Client: The target is a bacterial secreted protein: MKHTALIALTLGLLAPLAAHAAQDLPTLYQAFEEAGNSTLSMEELNQTVTFTAVALGVSSNMAGEPLIEAGDDQGNVLARLTSDDEQQAAKLGALEEGAVFTASCTLQFSSGTDYLSFGDCTIK
The starting minibinder is: DEERERYRREARELAEYLARKLAAGGPGSVSPSERRQFRKYRKFFKAFSGLERSARTIARLLR

Co-folded model of the target and the binder:
Amino acid sequence: MKHTALIALTLGLLAPLAAHAAQDLPTLYQAFEEAGNSTLSMEELNQTVTFTAVALGVSSNMAGEPLIEAGDDQGNVLARLTSDDEQQAAKLGALEEGAVFTASCTLQFSSGTDYLSFGDCTIK
Amino acid sequence: DEERERYRREARELAEYLARKLAAGGPGSVSPSERRQFRKYRKFFKAFSGLERSARTIARLLR
């Protein structure tokens, strides 16, 4: 009998539990791209996600509402962040361009864009 | 003009997404965050031909 050895140790691994320690925004963006630029199948959809990112400046949407663009340290815009809470919106708008920051936001549905959309952001 | 067309696609995709959720699970299947997103985009729906009626239907079902 020669197959004995199995050590099957399986470990799995160690995978981190997702306690959802903060992720970085480019990692979330890569998942979005792998899903075909749609959050429809992402498990984070409608969930609060905490992530780190680089602030890339204030912009506005088509209705004139302010938003912050966020992305990576190469200046690529990967997401647009908003908050309806006046204090948090002011904190977002006060971030200097290039600053690294951490936020918790709800990932919103979007499809066919080249950026993620986050609402209800709070700066950590 | 390209930015306007992107927003039109976003609005249409959001309306179709919400309509599918409402049809499958009724108003309770739409989260508070999704309701806030819809309210912010409602005026975009009015700006795009063909989306205003969908937006009114979604708003009625979400009230």
């Amino acid at each position: 009998m020669k197959h004995t050895a199995l050590i099957a140790l399986t470990l799995g691994l160690l995978a981190p539990l997702a306690a959802h320690a903060a992720q970085d925004l480019p990692t979330l963006y890569q998942a979005f791209e792998e899903a075909g630029n749609s959050t429809l199948s992402m498990e984070e959809l409608n969930q609060t996600v905490t992530f780190t990112a680089v602030a890339l400046g204030v912009s506005s949407n088509m209705a004139g509402e302010p938003l912050i663009e966020a992305g990576d340290d190469q200046g690529n815009v990967l997401a647009r962040l908003t908050s309806d809470d006046e204090q948090q919106a002011a904190k977002l708008g006060a971030l200097e361009e290039g600053a690294v920051f951490t936020a918790s936001c709800t990932l919103q549905f979007s499809s066919g864009t080249d950026y993620l959309s986050f609402g209800d952001c709070t700066i950590k | 003009d390209e930015e306007r067309e992107r927003y039109r696609r976003e609005a249409r995709e959001l309306a179709e997404y919400l309509a599918r959720k409402l049809a499958a699970g009724g108003p309770g299947s739409v989260s508070p965050s999704e309701r806030r997103q819809f309210r912010k985009y409602r005026k975009f729906f009015k700006a795009f031909s063909g989306l205003e009626r969908s937006a009114r239907t979604i708003a009625r079902l979400l009230r």

Consultant: All structures and binding effects here are computed predictions, not experimental findings.

Client: Does swapping binder serine 31 to aspartate, glutamine 37 to methionine, lysine 43 to glutamate and phenylalanine 48 to tyrosine hurt binding?

Consultant: Yes, predicted binding falls, with no reliable pose. Binder Lys43 pairs with target Glu65, which glutamate may repel, and methionine's side chain cannot replace Gln37 in hydrogen bonding to the backbone of target Phe109.

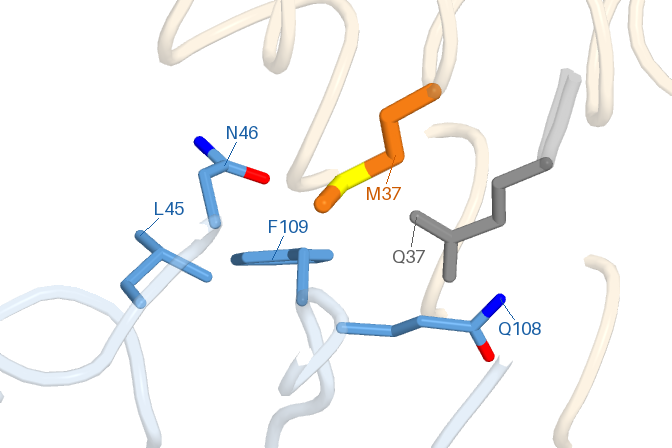
Glutamine 37 to methionine near target Gln108 and Phe109, with the old side chain gray, the new orange and target residues blue. These views use one predicted model apiece and draw its polar contacts as dashes; some don't hold up in repeat predictions, and the text doesn't count them.

Client: Do glutamate 13 to glutamine, arginine 20 to leucine, serine 31 to leucine and glutamine 37 to leucine improve binding?

Consultant: No, modelled binding is worse and placement uncertain. Binder Glu13 rests against target Phe109 and Ser111, and Gln37 against target Gln108. Losing Gln37's polar tip may matter, though no swap is isolated.

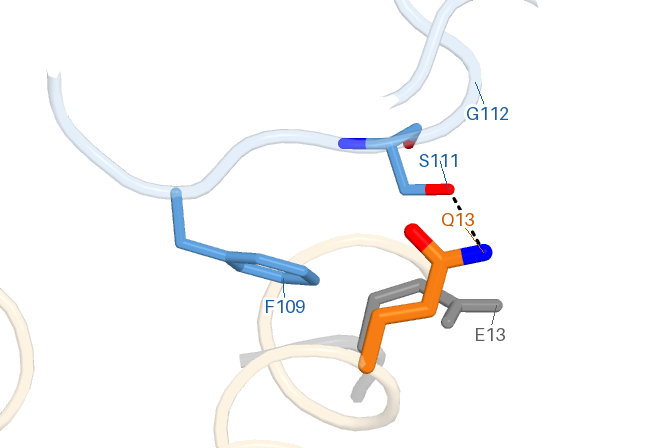
Glutamate 13 to glutamine beside target Phe109 and Ser111.

Client: Should I avoid combining aspartate 1 to glutamine, tyrosine 17 to arginine, glutamate 34 to isoleucine and phenylalanine 44 to serine?

Consultant: Yes, expected binding drops. Binder Tyr17 covers target Leu40, Leu45 and Phe109, while Phe44 lies on target Asn61, Met62 and Ala63. Removing both rings plausibly costs hydrophobic packing, but the new pose is unresolved.

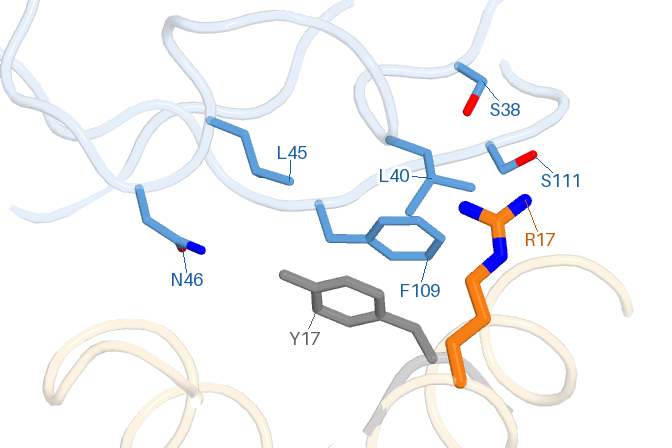
Tyrosine 17 to arginine, overlaid on the earlier pose near target Leu40, Leu45 and Phe109.

Client: How would you classify arginine 4 to glutamate, leucine 14 to phenylalanine and glutamine 37 to arginine?

Consultant: Strongly affinity-enhancing in the predictions, and this variant becomes the template. Contacts hardly explain it: binder Arg37 keeps Gln37's contacts with target Gln108 and Phe109, Glu4 still meets target Met62, and Phe14 only grazes Phe109. Binder Glu3 gains Met62, Phe44 leaves it, and Tyr7 loses its hydrogen bond to target Arg80.

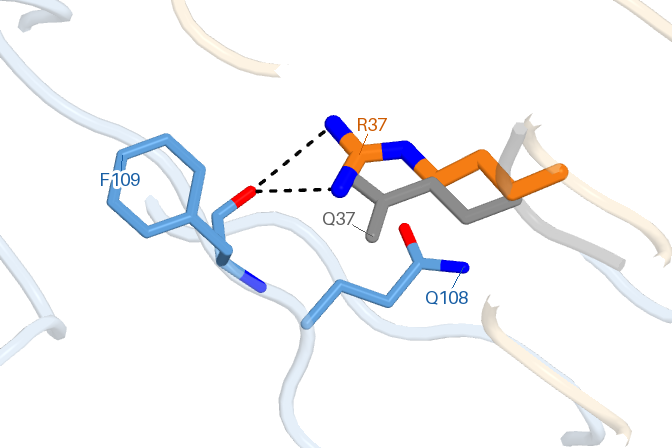
Glutamine 37 to arginine beside target Gln108 and Phe109.

Client: Do tyrosine 17 to threonine, serine 31 to tyrosine, serine 33 to tyrosine and arginine 37 to glutamine hurt?

Consultant: Yes, predicted binding falls sharply, without a dependable pose. The template's Ser33 hydrogen bonds to target Asp120, where tyrosine may be too bulky, and threonine probably covers less surface than Tyr17. The cost of reverting Arg37 cannot be separated.

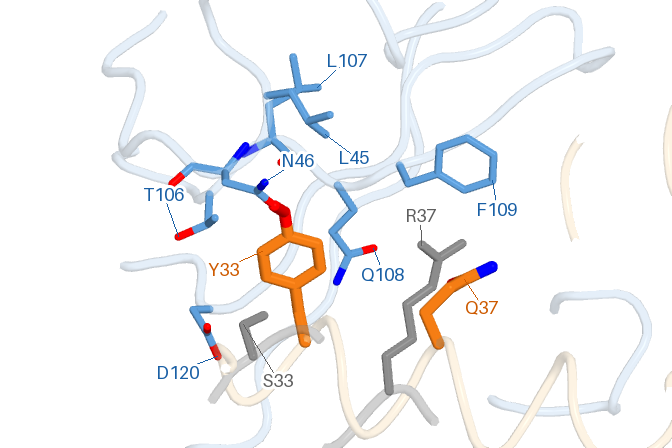
Serine 33 to tyrosine and arginine 37 to glutamine near target Gln108, Phe109 and Asp120.

Client: Do glutamate 3 to aspartate, glutamate 10 to tyrosine and lysine 21 to glutamine help?

Consultant: No, computed binding is far worse and the docking unclear. Binder Glu10 touches target Thr113 and hydrogen bonds to target Tyr115, a polar arrangement that a large ring may disrupt.

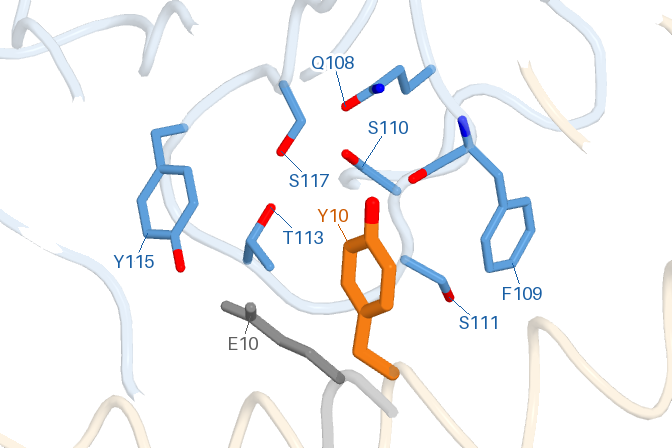
Glutamate 10 to tyrosine near target Thr113 and Tyr115.

Client: Should I avoid glutamate 4 to arginine, arginine 12 to histidine, glutamate 16 to proline and leucine 61 to alanine?

Consultant: Not necessarily; predicted binding is about the same, so the template stays. Only position 4 steadily contacts the target, meeting Met62 with either charge, which suggests Glu4 is dispensable. Elsewhere, packing is both gained and lost.

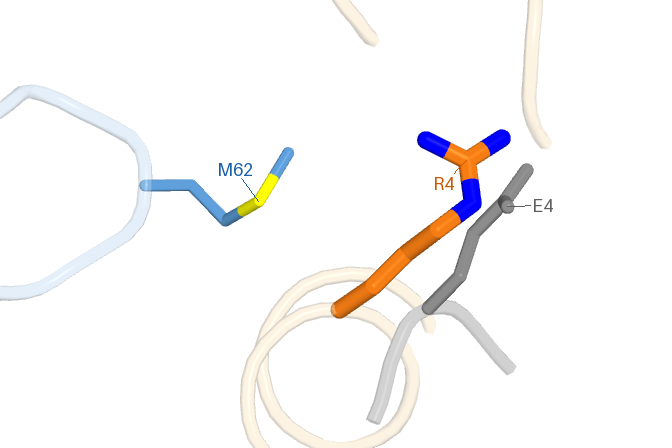
Glutamate 4 to arginine beside target Met62.

Client: Classify the variant with tyrosine 17 to valine, serine 33 to lysine, arginine 36 to lysine and arginine 37 to tyrosine.

Consultant: Strongly affinity-reducing, as modelled, with no settled pose. Valine lacks the reach of binder Tyr17 and its hydroxyl for target Asn46. Binder Arg36 bridges target Asp84 and Asp120, which lysine may span less well.

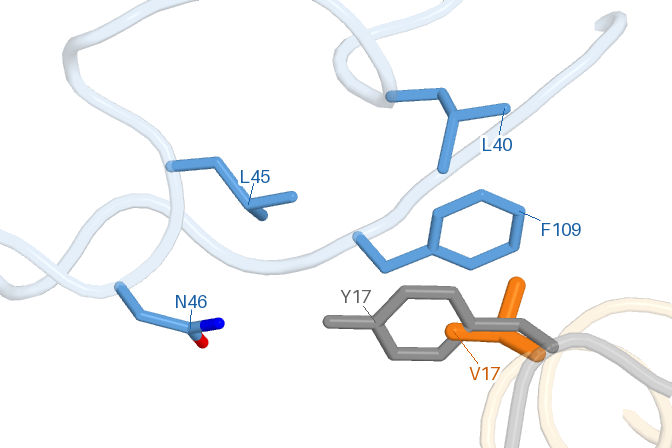
Tyrosine 17 to valine, overlaid on the earlier pose near target Leu45, Asn46 and Phe109.

Client: Do glutamate 13 to aspartate, serine 33 to glutamate and arginine 36 to asparagine weaken binding?

Consultant: Yes, greatly, in the predictions. The new geometry is uncertain, but removing binder Arg36's salt bridges while adding an acid near target Asp120 probably trades attraction for repulsion.

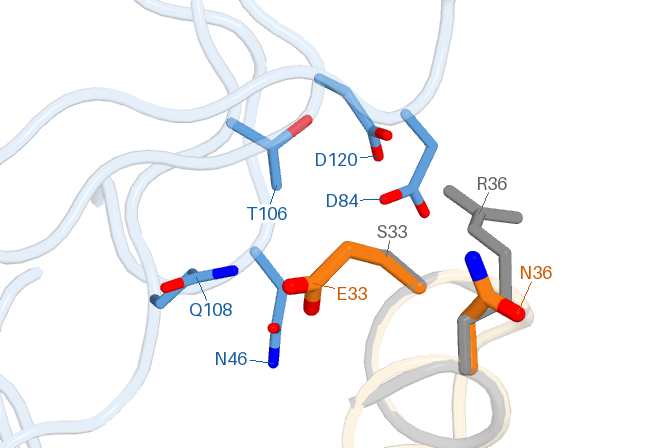
Arginine 36 to asparagine and serine 33 to glutamate, overlaid on the earlier pose near target Asp84 and Asp120.

Client: Does binding improve with glutamate 4 to aspartate, tyrosine 17 to tryptophan and arginine 36 to tyrosine?

Consultant: No, it is predicted to be much worse, with no trustworthy placement. Tryptophan stays aromatic but lacks binder Tyr17's hydroxyl, and Tyr36 offers the target's aspartates no positive charge. Either could contribute.

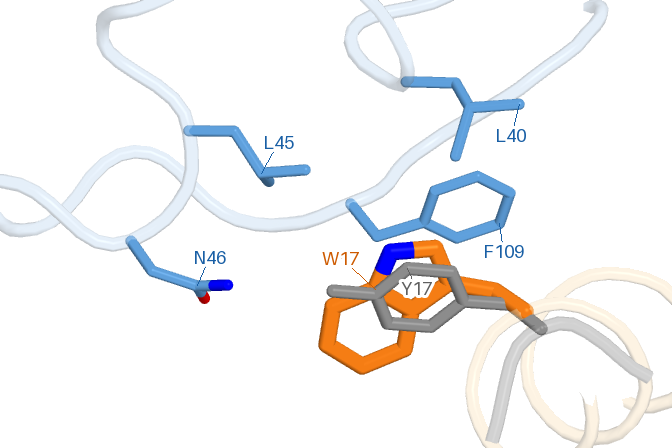
Tyrosine 17 to tryptophan, overlaid on the earlier pose near target Leu40, Asn46 and Phe109.

Client: Should I steer clear of glutamate 4 to lysine, tyrosine 7 to lysine, serine 33 to histidine and glutamate 34 to serine?

Consultant: Yes, expected binding drops steeply. Binder Tyr7 lies against target Asn61 and Met62, while binder Ser33 and Glu34 hydrogen bond to target Asp120 and Asn46, respectively. These contacts may suffer, though no clear pose shows how.

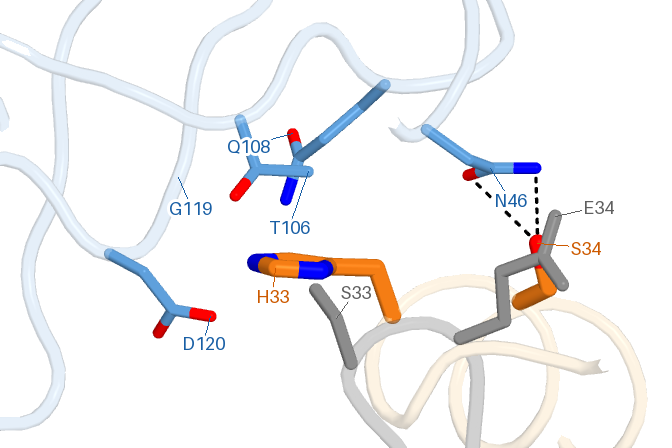
Serine 33 to histidine and glutamate 34 to serine near target Asn46 and Asp120.

Client: Where do you class glutamate 3 to aspartate, glutamate 4 to isoleucine and glutamate 13 to lysine?

Consultant: As affinity-reducing, by prediction. Binder positions 3 and 4 both lose target Met62. Binder Tyr41 and Phe44 pick it up, and Lys13 sits more fully against target Phe109 and Ser111, apparently without compensating.

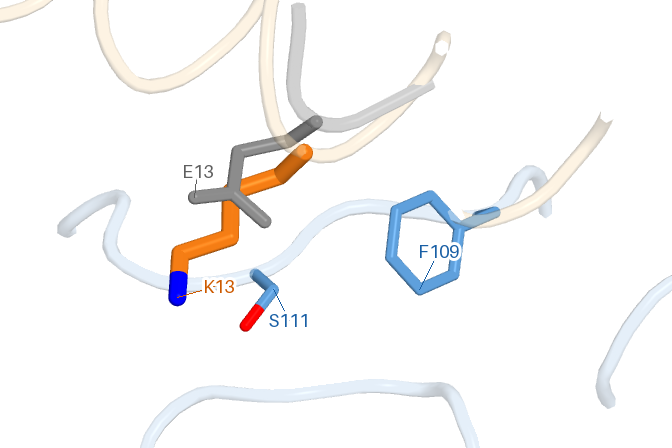
Glutamate 13 to lysine beside target Phe109 and Ser111.

Client: Is binding hurt by glutamate 13 to aspartate, tyrosine 17 to arginine, lysine 40 to glutamate and phenylalanine 44 to tryptophan?

Consultant: Yes, computed binding falls heavily, leaving the pose undetermined. Binder Lys40 forms salt bridges with target Glu65 and Asp84, so glutamate likely repels both. Arg17 would also bring charge to a hydrophobic patch.

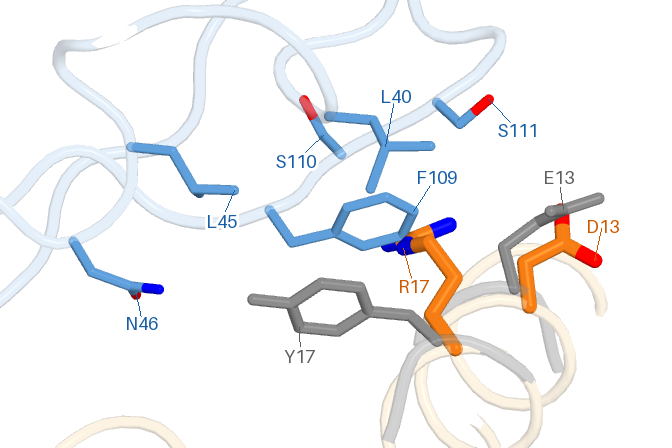
Tyrosine 17 to arginine and glutamate 13 to aspartate, overlaid on the earlier pose near target Leu45, Phe109 and Ser111.

Client: Do glutamate 13 to lysine, glutamate 34 to methionine and arginine 36 to lysine strengthen binding?

Consultant: No, modelled binding is far weaker, without a convincing pose. Methionine would forfeit binder Glu34's hydrogen bond to target Asn46, and positive charge alone may not replace Arg36's broad guanidinium group.

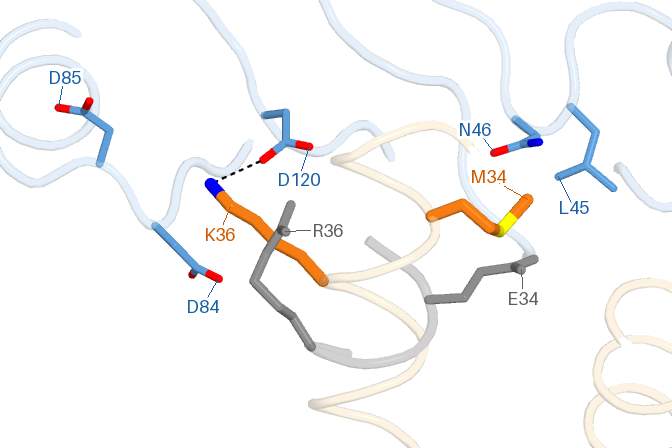
Glutamate 34 to methionine and arginine 36 to lysine near target Asn46, Asp84 and Asp120.

Client: Should tyrosine 17 to arginine, glutamate 34 to isoleucine, phenylalanine 45 to leucine and serine 54 to alanine be avoided?

Consultant: Together, yes; predicted binding plunges and placement is doubtful. Binder Tyr17 and Glu34 both hydrogen bond to target Asn46, making them likelier causes than positions 45 and 54, which lack steady target contacts.

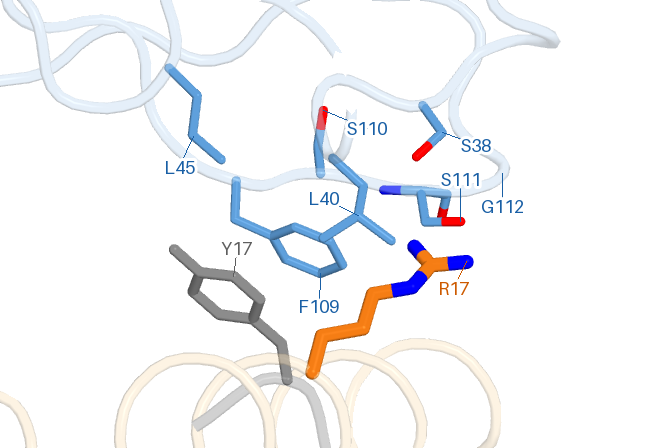
Tyrosine 17 to arginine, overlaid on the earlier pose near target Leu40, Leu45 and Phe109.

Client: Classify glutamate 3 to lysine, glutamate 13 to glycine, tyrosine 17 to glutamate and glutamate 34 to alanine.

Consultant: Strongly affinity-reducing, as computed, with no reliable geometry. Both hydrogen-bond partners of target Asn46 change again. Binder Glu17 probably suits the hydrophobic patch poorly, and glycine may loosen the first helix.

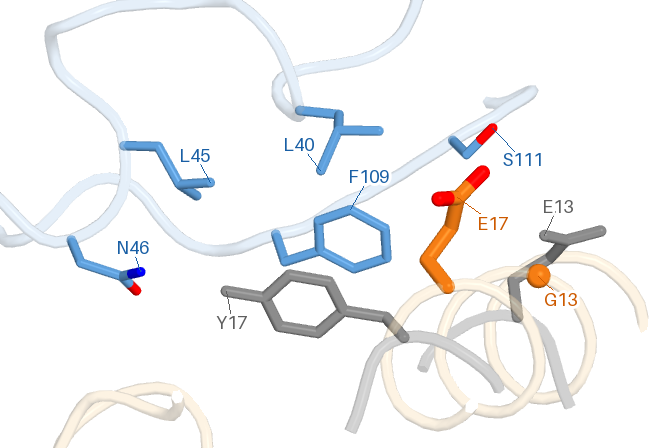
Tyrosine 17 to glutamate and glutamate 13 to glycine near target Leu45, Asn46 and Phe109.

Client: Do alanine 15 to isoleucine, arginine 20 to alanine, lysine 43 to arginine and phenylalanine 45 to arginine hurt?

Consultant: No, they help predicted binding, and this variant becomes the template. None steadily touches the target before or after, so the effect may be indirect. Binder Glu3 shifts from target Met62 to Asn61, Arg6 gains target Tyr115, Phe44 regains Met62, and Arg36 loses target Asp84.

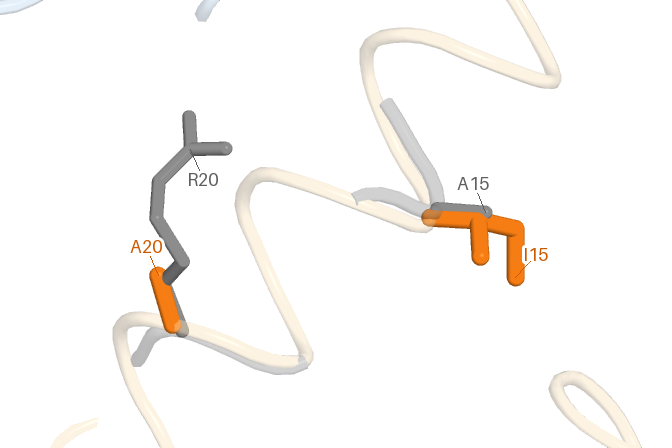
Arginine 20 to alanine and alanine 15 to isoleucine, with no target residue close enough to draw.

Client: Do tyrosine 7 to tryptophan, glutamate 13 to serine and phenylalanine 48 to leucine improve binding?

Consultant: No, expected binding worsens, for reasons the contacts leave unclear. Binder Trp7 keeps target Asn61 and Met62, Ser13 still only brushes the target, and Leu48 has no steady contact. Binder Glu3 does lose Asn61.

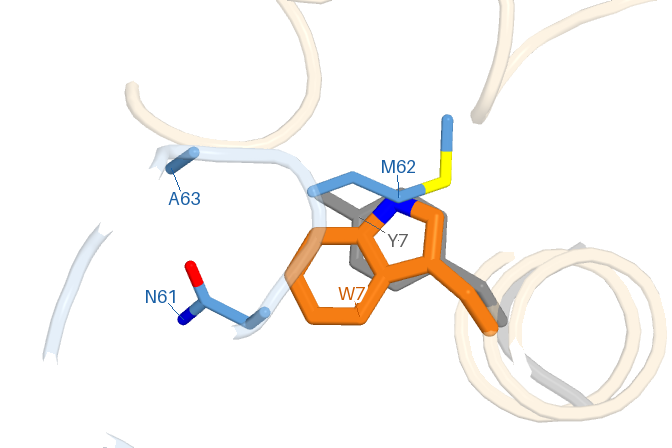
Tyrosine 7 to tryptophan beside target Asn61, Met62 and Ala63.

Client: Which design is best overall?

Consultant: The template carrying Glu4, Phe14, Ile15, Ala20, Arg37, Arg43 and Arg45, predicted to bind far better than the start: DEEEERYRREAREFIEYLAAKLAAGGPGSVSPSERRRFRKYRRFRKAFSGLERSARTIARLLR

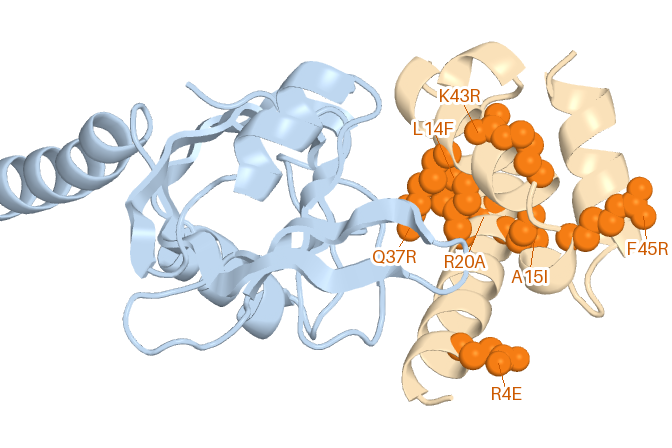
The final complex, with the target pale blue, the binder pale orange and side chains differing from the start as orange spheres.

Client: What does this target want from a binder?

Consultant: On the binder's first helix, the predictions favor aromatic Tyr17 for target Leu40, Leu45, Phe109 and Asn46, and polar Glu10 for target Tyr115. Binder Tyr7 and the loop's Phe44 supply rings around target Met62.

On the second helix, they favor small, polar Ser33 and positive Arg36 for target Asp120, Glu34 hydrogen bonding to target Asn46, Arg37 for target Gln108 and the Phe109 backbone, and positive Lys40 for target Glu65 and Asp84.

They disfavor replacing Tyr17, Glu34 or Arg36, crowding position 33, and facing the target's acids with more acids. Because the swaps come in groups, each single-position preference remains an inference.